Client: The target is a VOC family protein from Alphaproteobacteria: MLGVALLKVPVTDIDHAVAFYEEALGLAARFVAAEYGWAQLDGASVAIALYVPGRGGGDRSPGGSVDFHLSHDRLDELLSTVRRAAPDAAIHDNDDGSRSLEFTDPDGNSIKVMQRG

The starting antibody Fv, numbered sequentially along each chain (H: heavy, L: light), is: VH: EVQLVESGGGLVKPGGSLRLSCAASGYTIDEGITHWVRQAPGKGLEWIGYIFPVINKTHYNEKFKTRFTISVDKAKNSAYLQMNSLRAEDTAVYYCTRSTGRVRGLQYWGQGTLVTVSS VL: DIQMTQSPSSLSASVGDRVTITCRASEDINKYLAWYQQKPGKVPKLLIYDASKLHTGVPSRFSGTGSGTDYTLTISSLQPEDVATYFCQQFKSDERTFGQGTKLEIK

Folding the sequences together gives this model.
């Protein structure tokens, strides 16, 4: 049976990005190899990796929308945490009735967290 | 608890080959960078090379690059040092070590395995 | 590759003495330097990384300083259990070069 092993986010500085995602989303580092441009974060349903492009982990440039969305049961609770690292984070009420929390990481990656249920 | 155990050392004739094993426990071999280091009797430490399995990256001391190969077997949670064309000067205790990639240092060391190259 | 030169090659000191060991790199290593202790008959043990950061469980009498090409390991008050050979290692380049070692003995 196939599963998703991990999702990857391109970044420019591993240590800076690890600190950001821990503060914003509570994603604790499982494994950090900053000298090699790689880190893996725990705390989501699937492992999230951070990589520096061109170092073996991937080649996408940082910035813009990432190719996946996160989800969370309580966006209002999450917002206060996210704003400690990304003060401009906001919840949007979308036209289809869904809600999302949106913010930008230090490299300009746009992160979206969808409200579950 | 993180542990590294080397094995496979022994007596080998010049020109021969030997494969050393490094069995890891307390972590998965992918959760770090494995280095090989050797120490000839009465001498200092000599760095051989490393492997970072997650991105399949290796780097070798130029002195050994043509004769020594580092590999991993994730199923056995082990690293290996393949040594070919052995010479008398390769006689040493061989250590496997681990760095986490966050600390710029070799944090965990095995007990070492002795390789003797003699006719 | 980056060459590491330690001095002195050996030294003798008394219990309670302040001991310094130096390590010089052939080029700037940006504080990416580790210190190791190898007691007689034992495997090496990491003492200090990034030139000055004390590894977990290492006694506070050990300290490291330096930048650029010049680095120093200091033992503020030598203890009998500090008899060992000390090695530096650079982590600036992928070739993780060791110094030749400094043998420390008690008078």
């Amino acid at each position: 049976m196939l599963g998703v092993a991990l999702l990857k986010v391109p970044v420019t500085d591993i240590d800076h990005a690890v600190a950001f995602y821990e503060e914003a989303l509570g994603l604790a580092a499982r494994f950090v190899a900053a000298e090699y441009g790689w880190a893996q974060l725990d705390g989501a349903s699937v492992a999230i990796a951070l990589y520096v492009p061109g170092r073996g982990g991937g080649d996408r440039s940082p910035g813009g929308s990432v190719d996946f969305h996160l989800s969370h049961d309580r966006l209002d609770e999450l917002l206060s945490t996210v704003r400690r690292a990304a003060p401009d984070a906001a919840i949007h009420d979308n036209d289809d009735g869904s809600r999302s929390l949106e913010f930008t990481d230090p490299d300009g990656n746009s992160i979206k967290v969808m409200q579950r249920g | 608890e993180v542990q590294l155990v080397e094995s496979g050392g022994g007596l080998v004739k010049p020109g021969g080959s030997l494969r050393l094993s490094c069995a890891a426990s307390g972590y998965t071999i992918d959760e770090g960078i494995t280095h090989w280091v050797r120490q000839a009797p009465g001498k200092g430490l000599e760095w051989i090379g490393y492997i970072f399995p997650v991105i399949n990256k290796t780097h070798y001391n130029e002195k050994f690059k043509t004769r020594f190969t580092i590999s991993v077997d994730k199923a056995k949670n082990s690293a290996y040092l393949q040594m070919n064309s052995l010479r008398a000067e390769d006689t040493a205790v061989y250590y496997c070590t681990r760095s986490t990639g966050r600390v710029r240092g070799l944090q965990y060391w095995g007990q070492g395995t002795l390789v003797t190259v003699s006719s | 590759d980056i060459q590491m030169t330690q001095s002195p090659s050996s030294l003798s000191a008394s219990v309670g003495d302040r001991v310094t060991i130096t390590c010089r790199a052939s080029e700037d290593i940006n504080k990416y330097l580790a210190w190791y202790q190898q007691k007689p008959g034992k495997v090496p043990k990491l003492l200090i990384y990034d030139a000055s950061k004390l590894h977990t469980g290492v006694p506070s009498r050990f300290s490291g300083t330096g930048s650029g090409t010049d680095y120093t390991l200091t033992i503020s008050s030598l203890q009998p259990e500090d008899v060992a050979t000390y090695f530096c290692q650079q982590f600036k380049s992928d070739e993780r070069t060791f110094g030749q070692g400094t043998k420390l003995e008690i008078k």

Consultant: All structures and outcomes here are computed predictions, untested by experiment.

Client: The first trial is H:p.Ile33Tyr, in CDR-H1, where isoleucine rests against target Tyr36. What happens?

Consultant: It is predicted to bind more tightly and becomes the current lead. Tyrosine keeps that contact, reaches target Ala33 and hydrogen-bonds to target Glu35, so its polar-tipped ring probably suits this site. Elsewhere, H:Thr100 gains a backbone hydrogen bond with target Val32, while contacts with target Trp38 recede.

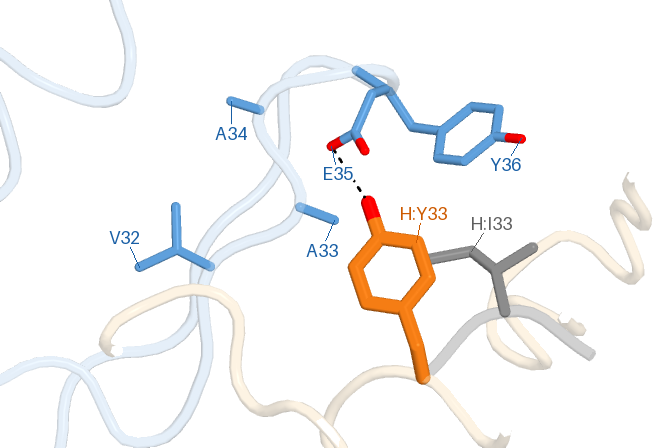
H:p.Ile33Tyr beside target Ala33, Glu35 and Tyr36, with the old side chain gray, the new orange and the target blue. Throughout, dashed lines are the polar contacts of just the one model drawn; the text goes by what most predictions agree on, which may be fewer bonds.

Client: What about H:p.Gln107Asp? This CDR-H3 glutamine has no consistent target contact.

Consultant: Predicted affinity is lower, and the complex has no reliable arrangement. The contacts don't explain why.

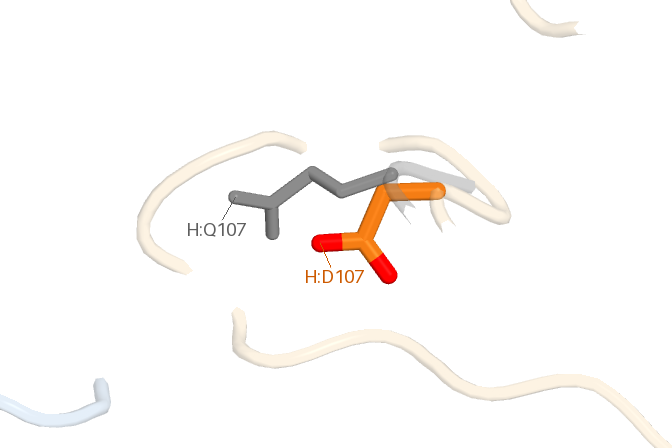
H:p.Gln107Asp, with no target residue close enough to draw.

Client: Next, H:p.Phe52Asp with H:p.Thr100Arg. The CDR-H2 phenylalanine lies against target Phe31, Ala33 and Tyr36; the CDR-H3 threonine touches Phe31 and bonds to Val32's backbone.

Consultant: The pair is computed to be strongly unfavorable, with no dependable placement. Putting charges against a largely hydrophobic patch is probably costly, though either replacement could be responsible.

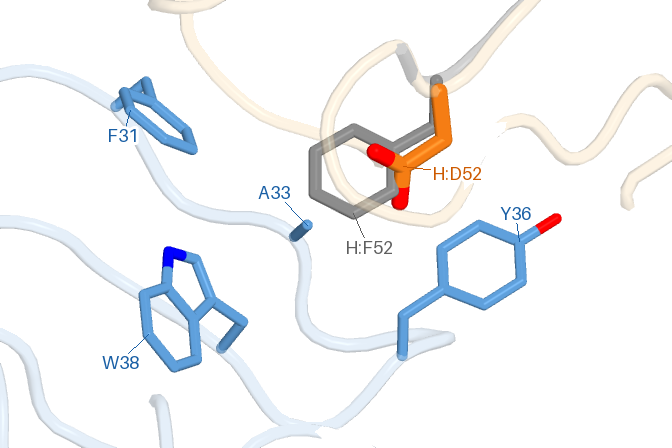
H:p.Phe52Asp, overlaid on the earlier pose, near target Phe31, Ala33, Tyr36 and Trp38.

Client: And H:p.Arg102Glu with L:p.Arg96Tyr? H:Arg102 touches target Ala29 and hydrogen-bonds to its backbone; L:Arg96, in CDR-L3, forms a salt bridge with target Glu35.

Consultant: This variant is predicted to bind far more weakly, and its position is uncertain. Losing both positive charges and adding a negative one plausibly clashes with a surface bearing Glu22 and Glu35.

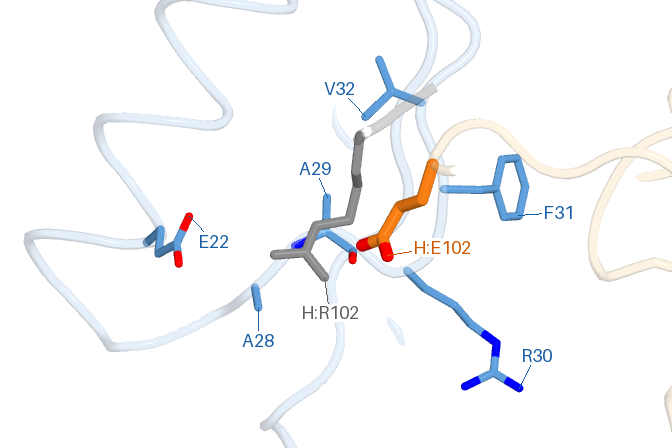
H:p.Arg102Glu near target Glu22, Ala29 and Val32.

Client: How does H:p.Asp30Trp fare? The CDR-H1 aspartate only grazes target Phe31.

Consultant: It is inferior by the score. Tryptophan finds no lasting contact, so its extra surface apparently goes unused.

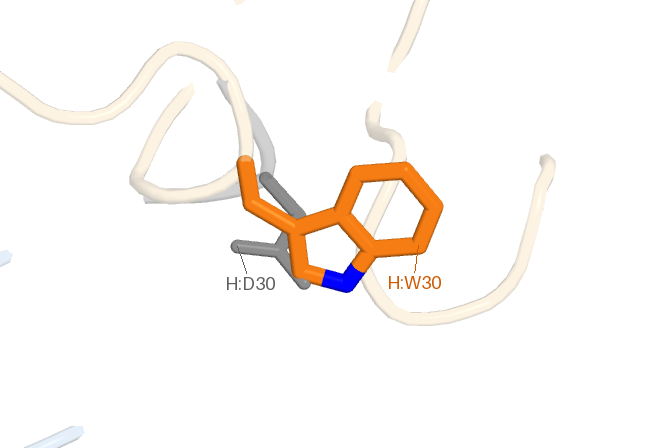
H:p.Asp30Trp, with no target residue within drawing range.

Client: Consider H:p.Tyr33Phe. The tyrosine contacts target Ala33 and Tyr36 and hydrogen-bonds to Glu35.

Consultant: That is expected to reduce affinity, and no trustworthy pose emerges. Only the hydroxyl is removed, which suggests its bond to Glu35 matters.

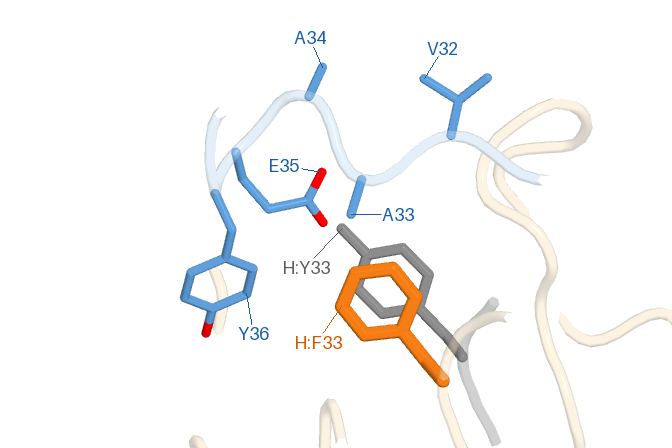
H:p.Tyr33Phe beside target Ala33, Glu35 and Tyr36.

Client: What of H:p.Gly32Arg with H:p.Arg102Lys? The CDR-H1 glycine brushes target Phe31, and the arginine holds target Ala29.

Consultant: Predicted affinity is much lower, with the docking unresolved. Arginine may crowd the glycine's place, or lysine, despite keeping the charge, may not reproduce the original arginine's hydrogen bonding.

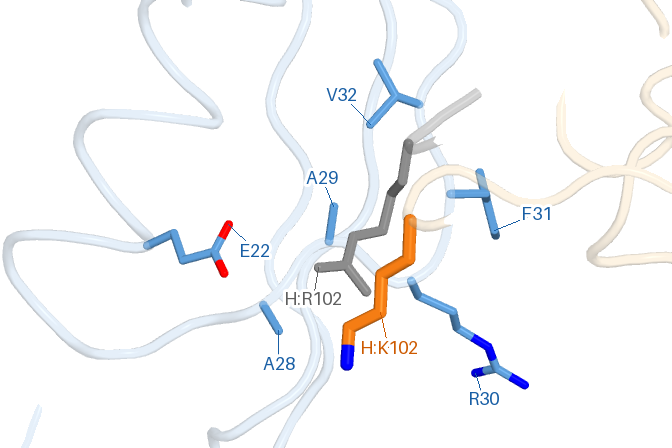
H:p.Arg102Lys near target Glu22, Ala29 and Val32.

Client: Then H:p.Gly32Tyr with H:p.Phe52Met? Both original residues meet target Phe31, the glycine just slightly; the phenylalanine also covers Ala33 and Tyr36.

Consultant: They are far inferior by the score, and the binder has no settled placement. Methionine remains hydrophobic, so bulk at H:32 is a plausible cause, although it isn't isolated.

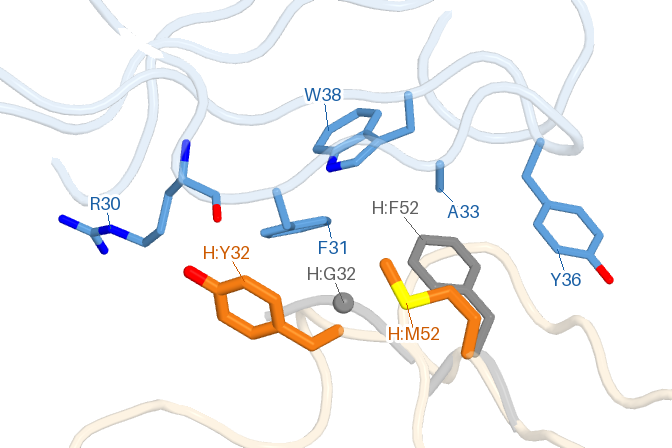
H:p.Phe52Met and H:p.Gly32Tyr, overlaid on the earlier pose, near target Phe31, Tyr36 and Trp38.

Client: Now H:p.Ile55Met with L:p.Asp94Tyr. The CDR-H2 isoleucine touches target Tyr36, and the CDR-L3 aspartate sits near the similarly charged target Glu35.

Consultant: The combination is predicted to bind much more tightly and becomes the current lead. Methionine reaches target Trp38, while tyrosine lies against Glu35 and Tyr36. Relieved repulsion and new packing could both contribute; their shares are unknown.

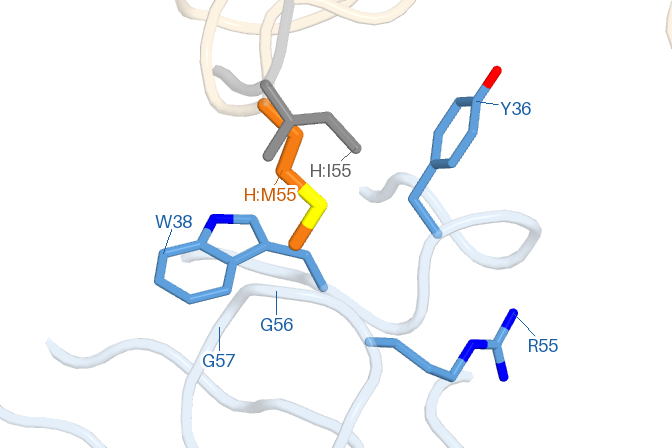
H:p.Ile55Met near target Tyr36, Trp38 and Arg55.

Client: What does H:p.Gly105Glu do? This CDR-H3 glycine makes no regular target contact.

Consultant: It is computed to be unfavorable. Glutamate finds no partner either, although H:Met55 adds contacts with target Tyr36 and Arg55. The contacts leave the decline unexplained.

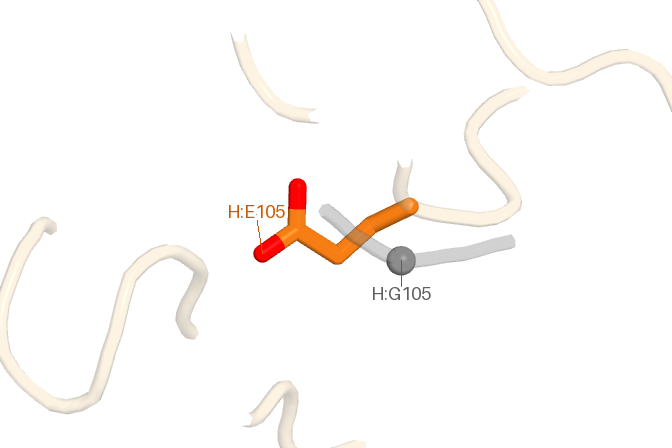
H:p.Gly105Glu, with no target residue near enough to show.

Client: Take H:p.Glu31Gln with H:p.Thr100Ser. The CDR-H1 glutamate lies against target Arg30 and Phe31, salt-bridging to Arg30; the threonine meets Phe31 and Val32's backbone.

Consultant: Predicted affinity is lower, despite a new hydrogen bond from H:Tyr50 to target Glu35. Glutamine keeps the packing without the salt bridge; serine keeps the backbone bond but leaves Phe31. Either replacement might account for it.

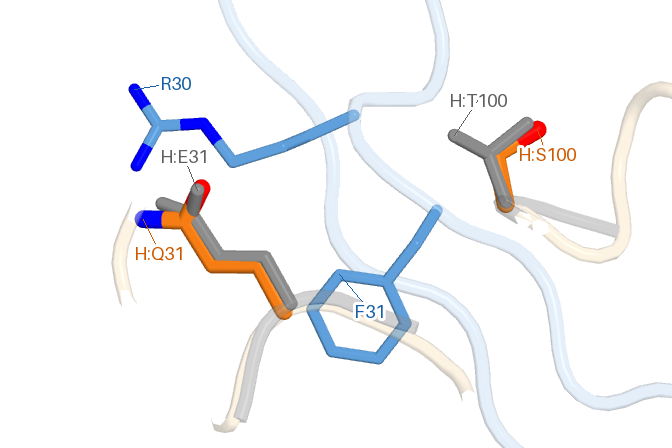
H:p.Thr100Ser and H:p.Glu31Gln beside target Arg30 and Phe31.

Client: And H:p.Gly101Ser, where the CDR-H3 glycine skims target Val32?

Consultant: The variant is predicted to bind more weakly. Serine settles against Val32, but H:Arg102 loses its packing with target Ala29, so even a small side chain may disturb this loop.

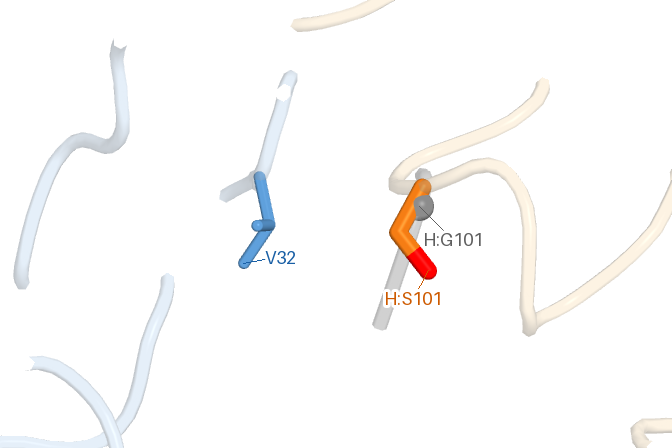
H:p.Gly101Ser beside target Val32.

Client: How about H:p.Glu31Trp with L:p.Arg96Gln? The originals form salt bridges with target Arg30 and Glu35, respectively, and the glutamate also touches Phe31.

Consultant: Predicted affinity is essentially unchanged, so the current lead stays. Tryptophan lies against Arg30 and Phe31, while glutamine has no stable contact. Neither bridge seems indispensable, though better packing could be masking a loss.

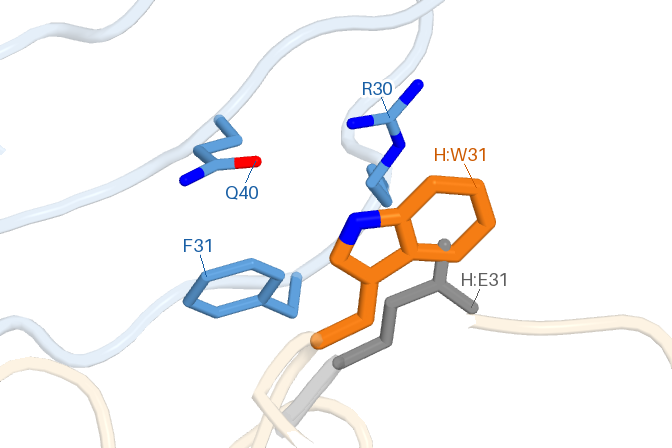
H:p.Glu31Trp near target Arg30, Phe31 and Gln40.

Client: Next, H:p.Gly32Ser with H:p.Tyr33Ile. The glycine grazes target Phe31; the tyrosine contacts Ala33, Glu35 and Tyr36, hydrogen-bonding to Glu35.

Consultant: This is expected to reduce affinity sharply, and no convincing pose results. Isoleucine cannot supply that hydrogen bond, and serine may add strain. Every trial replacing H:Gly32 fares much worse by the score, but always alongside another replacement.

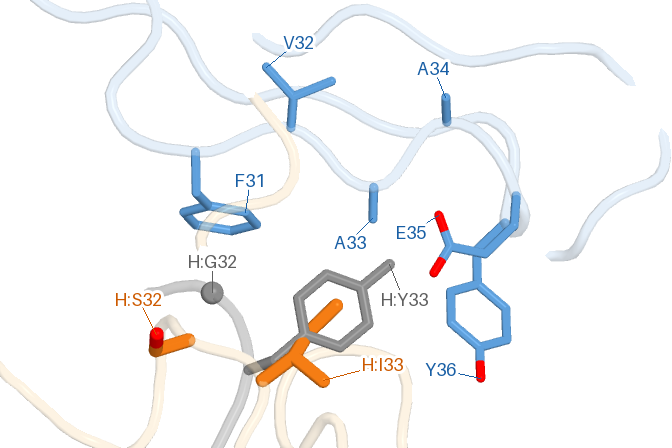
H:p.Tyr33Ile and H:p.Gly32Ser near target Phe31, Ala33, Glu35 and Tyr36.

Client: What about H:p.Thr100Ser alone? The threonine touches target Phe31 and bonds to Val32's backbone.

Consultant: It is inferior by the score. Both interactions persist, and H:Arg102 adds contact with Val32, so the contacts offer no explanation. Threonine's branching may help the backbone stay extended against this target strand. This replacement could also explain the decline seen with H:p.Glu31Gln.

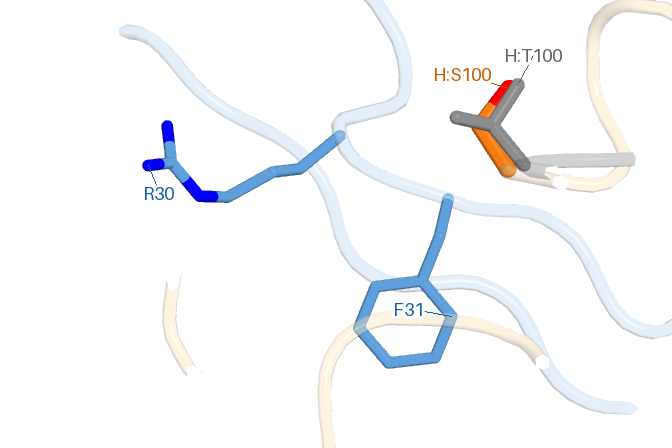
H:p.Thr100Ser beside target Arg30 and Phe31.

Client: And H:p.Glu31Leu with H:p.Phe52Leu? The glutamate contacts target Arg30 and Phe31, with its salt bridge; the phenylalanine touches Phe31, Ala33, Tyr36 and Trp38.

Consultant: Together they are expected to enhance affinity, and they give the new current lead. H:Leu31 keeps both contacts without the bridge, and H:Leu52 retains Phe31 and Tyr36. H:Met55 gains Tyr36 and H:Arg102 gains target Val18 and Val32, while H:Tyr33 and H:Tyr50 lose packing on Tyr36 and H:Val54 leaves Trp38. The leucines may allow a better overall fit, but neither is assessed alone.

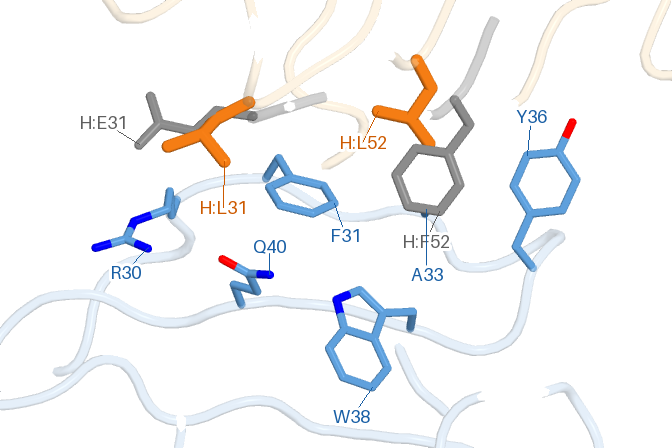
H:p.Phe52Leu and H:p.Glu31Leu near target Arg30, Phe31, Tyr36 and Trp38.

Client: Which design comes out best overall?

Consultant: That one, with predicted affinity far higher than the start's and a confidently modelled interface. It carries H:p.Glu31Leu, H:p.Ile33Tyr, H:p.Phe52Leu, H:p.Ile55Met and L:p.Asp94Tyr: VH: EVQLVESGGGLVKPGGSLRLSCAASGYTIDLGYTHWVRQAPGKGLEWIGYILPVMNKTHYNEKFKTRFTISVDKAKNSAYLQMNSLRAEDTAVYYCTRSTGRVRGLQYWGQGTLVTVSS VL: DIQMTQSPSSLSASVGDRVTITCRASEDINKYLAWYQQKPGKVPKLLIYDASKLHTGVPSRFSGTGSGTDYTLTISSLQPEDVATYFCQQFKSYERTFGQGTKLEIK

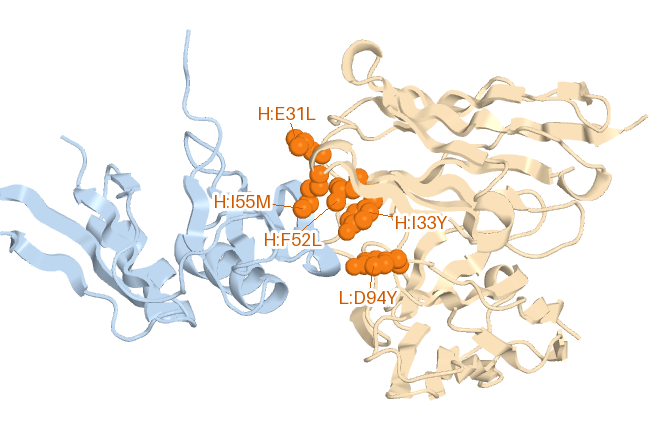
The final complex, target pale blue and binder pale orange, with changed side chains as orange spheres.

Client: So what does this target want?

Consultant: The predictions favor hydrophobic side chains at H:31, H:52, H:54 and H:55, covering target Phe31, Tyr36 and Trp38. Around target Glu35 they favor a hydrogen-bonding tyrosine at H:33 and tyrosine at L:94, with L:Arg96 supplying a possibly dispensable salt bridge. They also favor threonine at H:100, backbone-paired with target Val32, and retain H:Arg102 and H:Arg104, which in the final model form salt bridges with target Glu22 and Asp15.

They argue against side chains at H:101 and acidic replacements in CDR-H3. More tentatively, since these come from paired replacements, they disfavor side chains at H:32, charge at H:52 and an acid facing target Glu35.